Student: A helical leucine sits amid charged residues at this site on NHP2-like protein 1. The target sequence is: MTEADVNPKAYPLADAHLTKKLLDLVQQSCNYKQLRKGANEATKTLNRGISEFIVMAADAEPLEIILHLPLLCEDKNVPYVFVRSKQALGRACGASRPVIACSVTIKEGSQLKQQIQSIQQSIERLLV

The starting minibinder is: SLVELLRRLIRKKRLSKRVIRLMFMAIYYIDPDAEETAKRMMKNKDKEDQIKELEKMIEKLIQ

In silico complex, binder last:
Amino acid sequence: MTEADVNPKAYPLADAHLTKKLLDLVQQSCNYKQLRKGANEATKTLNRGISEFIVMAADAEPLEIILHLPLLCEDKNVPYVFVRSKQALGRACGASRPVIACSVTIKEGSQLKQQIQSIQQSIERLLV
Amino acid sequence: SLVELLRRLIRKKRLSKRVIRLMFMAIYYIDPDAEETAKRMMKNKDKEDQIKELEKMIEKLIQ
Repeated sequence: MTEADVNPKAYPLADAHLTKKLLDLVQQSCNYKQLRKGANEATKTLNRGISEFIVMAADAEPLEIILHLPLLCEDKNVPYVFVRSKQALGRACGASRPVIACSVTIKEGSQLKQQIQSIQQSIERLLV
Repeated sequence: SLVELLRRLIRKKRLSKRVIRLMFMAIYYIDPDAEETAKRMMKNKDKEDQIKELEKMIEKLIQ
């Protein structure tokens, strides 16, 4: 999928390098039980204040079904980012079907703390 | 609900241009009759005019 094929409402969009880091961290977060899959679950983590960051898929159809997530993230000051492919995000989440949104959650004493902080900083640079 | 979220966001002191654009896109998703007004206002370079129109449109959606 080229940049011209991506829905312009899917902002910010991770480049290939950041996408690889995001998907690797999502997979690790799943393994450490710090991942909630799905738009509804992501919404719950944001409302509860337990989300470190949100990853969404730019090829969700229609994309409008997840646009409340960027708005909620702005309200809660949580970093958010789109990757190009719901299939790739689904694979990173350990799901057999596509995933259009997921939430990496706060865990006290997490082994992933440094990687999560690095990703948050990378996303924040995109959200200028 | 999406309308309630828009209400909370419009009360914030500092709305970035990216958030303003997101809010207009959400409004025209809710109310297709607002589509042309929302598209026109997203192109408006005056941030205060954009915020005033957002307040007006959100108030209308609440009623």

Tutor: That is target Leu71, which meets the binder's first two helices. All structures and binding outcomes here are computed predictions, not assay results. Each round alters the best design so far, the parent.

Student: Binder Met25, in helix 2, rests against target Lys9. Does p.Met25Trp gain or lose predicted affinity?

Tutor: Neither, so the parent stays. Tryptophan also rests on Lys9, and its extra bulk apparently adds little.

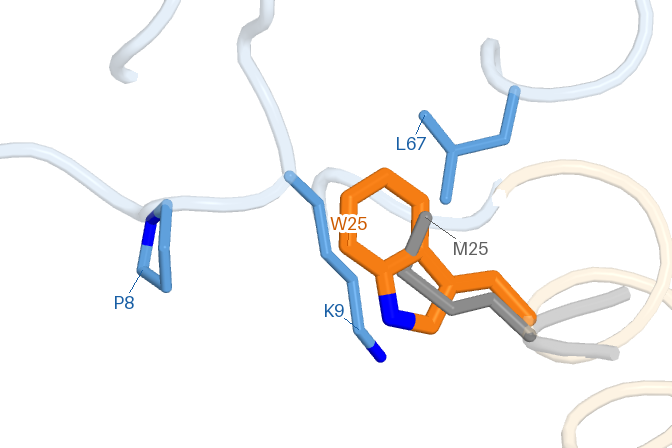
The p.Met25Trp site, with the old side chain gray, the new one orange, and target Pro8, Lys9 and Leu67 blue. Only one of the repeated predictions is pictured each time, with dashes for its possible hydrogen bonds; the text follows the consensus of the predictions, so the two can differ.

Student: Binder Ile30, in helix 2, has no lasting target contact. Can p.Ile30Leu out-bind the parent in the model?

Tutor: No, it ties and is dropped. Leucine is similarly hydrophobic and likewise stays off the target.

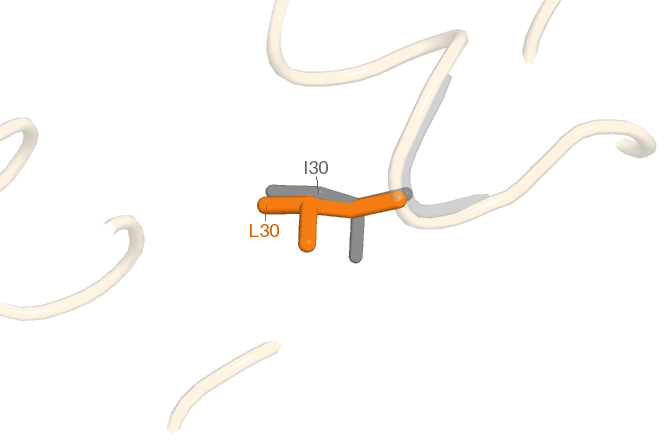
The p.Ile30Leu site, with no target residue close enough to draw.

Student: In binder helix 1, Leu6 grazes target Leu71 and Arg8 forms a salt bridge with target Asp75. Does p.Leu6Val/p.Arg8Lys weaken or strengthen the predicted association?

Tutor: It weakens it, leaving no reliable pose. Valine suits helices less well, and lysine may bridge less effectively, but their effects can't be separated.

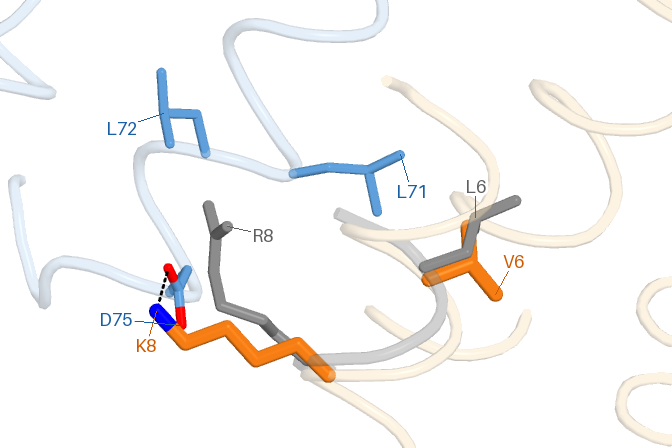
The p.Leu6Val/p.Arg8Lys sites with target Leu71, Leu72 and Asp75.

Student: Binder Leu9, in helix 1, lies against target Leu71, Glu74 and Asp75. Does p.Leu9Trp tighten or loosen the modelled complex?

Tutor: It loosens it, and the binder's placement becomes uncertain. The indole ring is probably too large for this space.

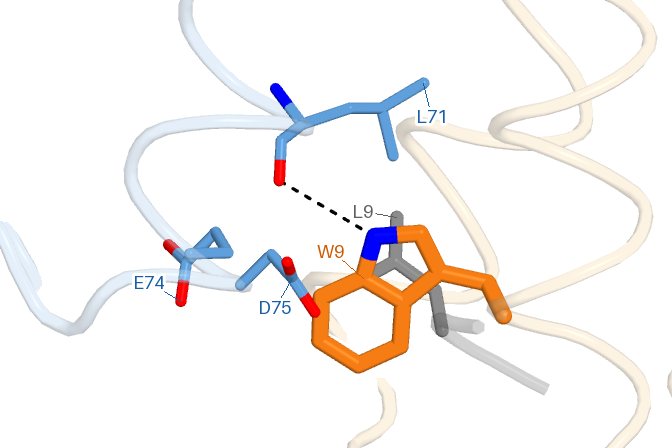
The p.Leu9Trp site with target Leu71, Glu74 and Asp75.

Student: On the same helix, binder Leu5 nestles against target Leu71, Leu72 and Asp75. Is predicted binding increased, decreased or unchanged by p.Leu5Arg?

Tutor: Greatly decreased, with no dependable pose. Burying a charge against those leucines likely costs more than pairing with Asp75 could repay.

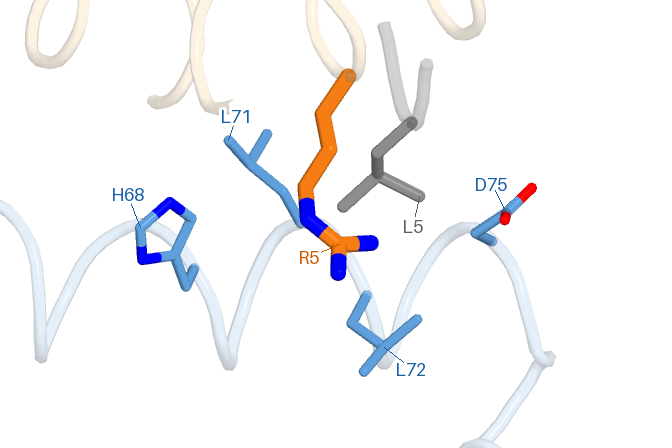
The p.Leu5Arg site with target His68, Leu71, Leu72 and Asp75.

Student: Binder Leu6 only brushes target Leu71. What would you expect p.Leu6Lys to do to binding?

Tutor: Probably weaken it greatly; the model finds no convincing arrangement. So light a contact doesn't explain that, but Leu6 may support the binder's own hydrophobic core.

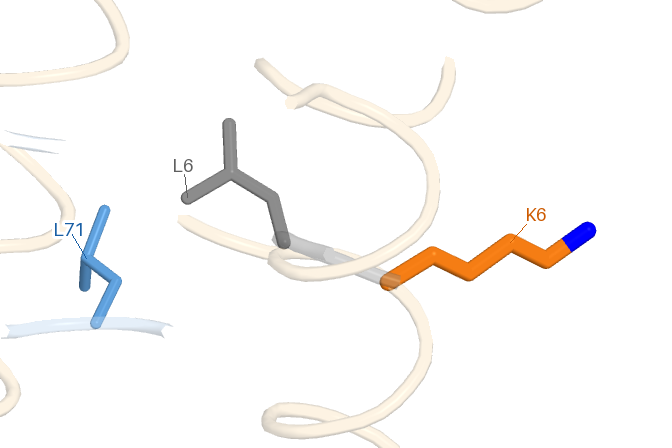
The p.Leu6Lys variant laid onto the parent's pose, with target Leu71.

Student: Binder Tyr29, in helix 2, leans on target Glu64. Does p.Tyr29Arg gain or lose computed affinity?

Tutor: Neither, so the starting design remains the parent. Arginine keeps that contact and hydrogen-bonds to the Glu64 backbone, perhaps only repaying the cost of ordering a flexible side chain.

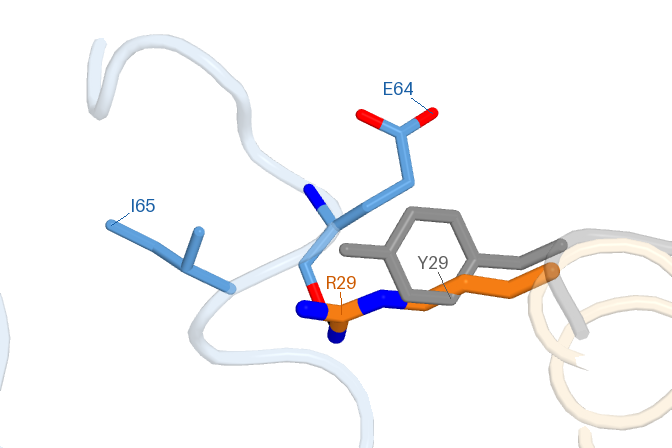
The p.Tyr29Arg site with target Glu64 and Ile65.

Student: Binder Met25 and Tyr29 touch target Lys9 and Glu64, respectively. Is p.Met25Trp/p.Tyr29Leu predicted to out-bind the parent?

Tutor: Yes, and it becomes the parent. Both positions keep their partners, so the contacts don't explain the gain. Since tryptophan alone ties, leucine seems to help, by itself or in combination, perhaps by stabilizing the helix.

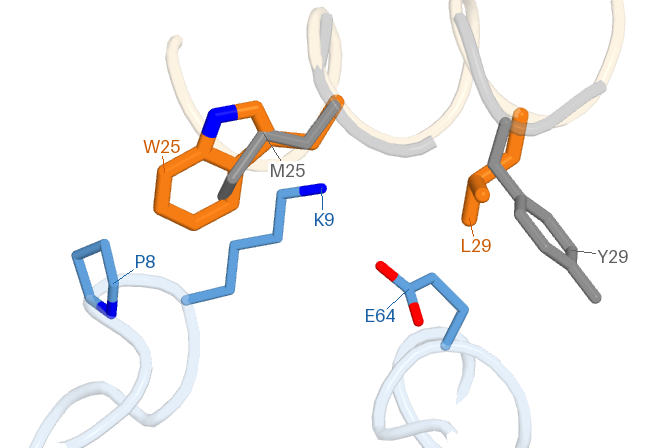
The p.Met25Trp/p.Tyr29Leu sites with target Pro8, Lys9 and Glu64.

Student: Binder Trp25 now lies against target Lys9. Does p.Trp25Asp weaken or strengthen the modelled association?

Tutor: It does neither, and Trp25 stays. Aspartate touches Lys9 without a salt bridge, while binder Leu9 loses contact with target Glu74. Position 25 seems to tolerate very different side chains.

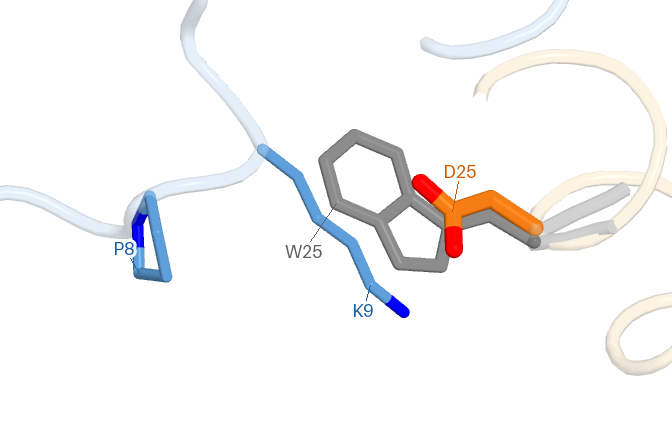
The p.Trp25Asp site with target Pro8 and Lys9.

Student: Lys12, in a binder loop, makes a salt bridge with target Asp75 and a hydrogen bond to its backbone. Does p.Lys12Arg tighten or loosen the computed complex?

Tutor: Neither, so Lys12 stays. Arginine bonds to the target's Glu74 backbone instead. Binder Arg18 gains a bond to the target's Val128 backbone, while binder Leu5 loses target Leu71. These exchanges may cancel out.

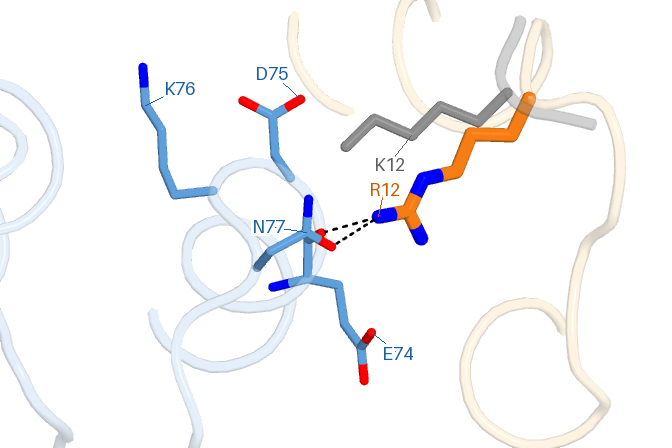
The p.Lys12Arg site with target Glu74, Asp75, Lys76 and Asn77.

Student: Binder Tyr28, in helix 2, hydrogen-bonds to target Lys9 in the starting design but has no stable partner in this parent. How would you classify predicted binding after p.Tyr28Glu?

Tutor: Greatly increased, and this becomes the parent. Glutamate forms a salt bridge with Lys9, and binder Leu29 now reaches target Leu67. Replacing an idle ring with a complementary charge likely explains the gain.

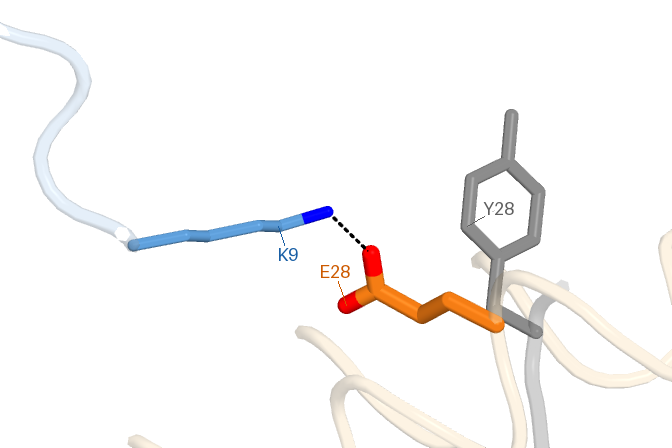
The p.Tyr28Glu site with target Lys9.

Student: In binder helix 2, Arg21 skims target Tyr11 and Met23 skims target Leu71. What do you expect of binding with p.Arg21Trp/p.Met23Phe?

Tutor: It is predicted to be much weaker, with no trustworthy pose. The aromatic rings may crowd the interface or the binder's fold, though neither can be blamed individually.

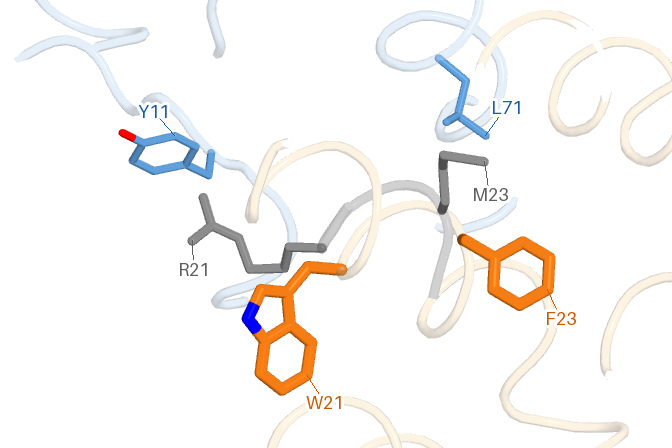
The p.Arg21Trp/p.Met23Phe sites with target Tyr11 and Leu71.

Student: Binder Arg18, in helix 2, touches target Tyr11 and Leu127, bridges to Glu74 and hydrogen-bonds to the Leu127 backbone. Binder Met23 grazes target Leu71. Does p.Arg18Lys/p.Met23Ser gain or lose predicted affinity?

Tutor: It loses a great deal. Lysine keeps the salt bridge and touches Leu127, but loses Tyr11 and the backbone bond; serine still grazes Leu71. Arginine's broad guanidinium group may matter, but serine could also undermine the helix.

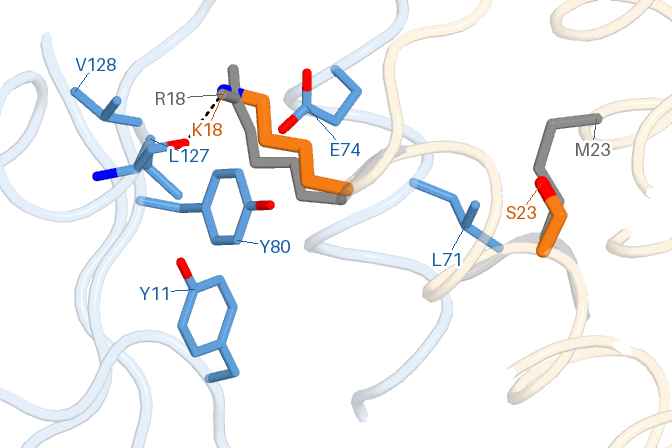
The p.Arg18Lys/p.Met23Ser sites with target Tyr11, Leu71, Glu74, Tyr80, Leu127 and Val128.

Student: Binder Leu2, early in helix 1, contacts target His68. Does p.Leu2Met tighten or loosen the modelled complex?

Tutor: It tightens it and is carried forward. Methionine touches both His68 and target Leu71, although binder Leu29 loses target Leu67. The longer, flexible side chain probably covers the hydrophobic patch better.

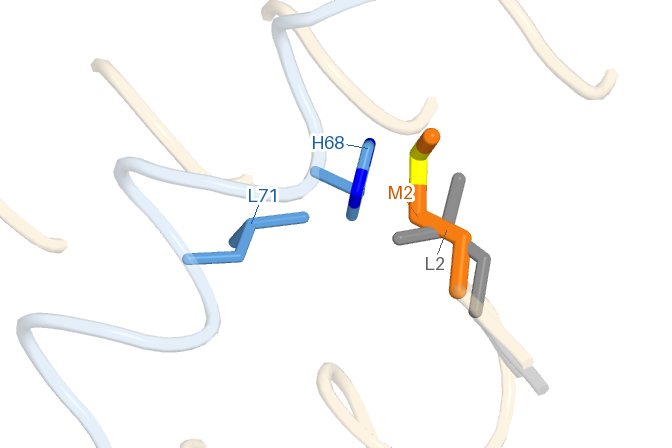
The p.Leu2Met site with target His68 and Leu71.

Student: Binder Lys17, in helix 2, lacks a consistent target partner. Can p.Lys17Arg out-bind the parent?

Tutor: No, it is predicted to tie and isn't kept. Arginine preserves the charge and finds no partner either.

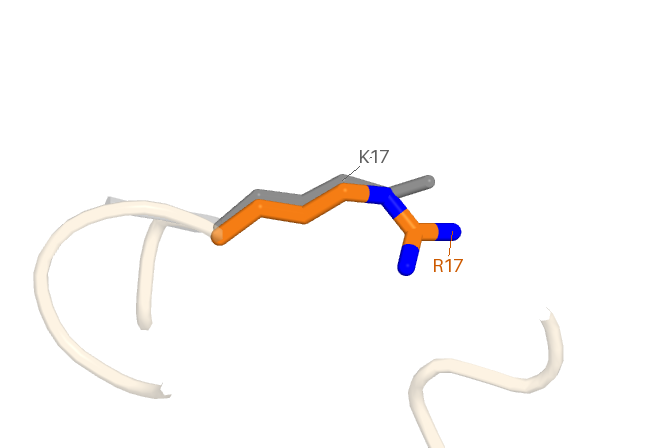
The p.Lys17Arg site, with no target residue near enough to show.

Student: Binder Lys43, in helix 3, makes no persistent target contact. Does p.Lys43Arg weaken or strengthen the predicted association?

Tutor: It does neither, and the parent stands. Arginine also stays clear of the target, which probably explains the tie.

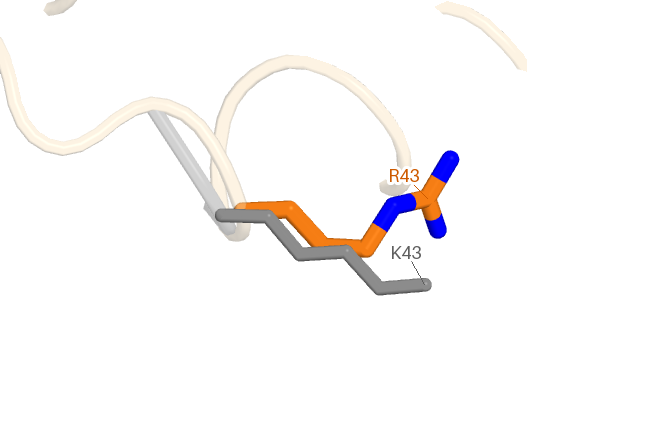
The p.Lys43Arg site, with no target residue within drawing range.

Student: Which design comes out best?

Tutor: The one carrying p.Leu2Met/p.Met25Trp/p.Tyr28Glu/p.Tyr29Leu, predicted to bind far better than the start, with a confidently modelled interface. Its sequence is: SMVELLRRLIRKKRLSKRVIRLMFWAIELIDPDAEETAKRMMKNKDKEDQIKELEKMIEKLIQ

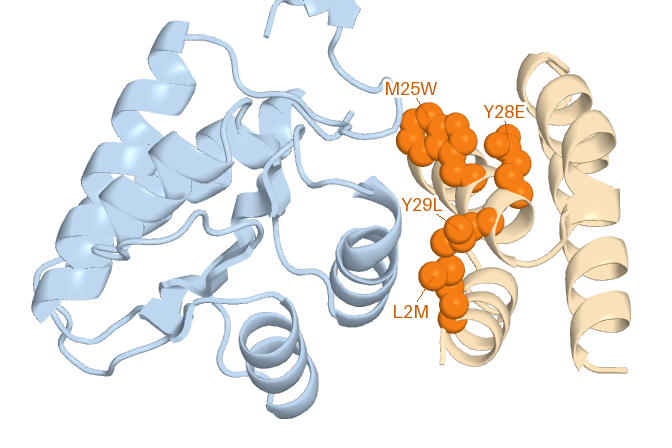
The final complex, with the target pale blue, the binder pale orange and the substituted side chains as orange spheres.

Student: What does this target want from a binder?

Tutor: The predictions favor hydrophobic cover around target Leu71, supplied by binder Met2, Leu5, Leu9, Leu22 and Ala26. Around it they favor complementary charges: binder Glu28 facing target Lys9, Arg18 facing target Glu74, and Arg8 facing target Asp75, though both arginines are changed only in paired substitutions. Leucine suits binder position 29 alongside Trp25, while position 25 itself is permissive.

They disfavor positive charge at binder positions 5 and 6, a bulky ring at 9, and aromatic rings at 21 and 23 together. Conservative substitutions away from the interface bring no predicted gain.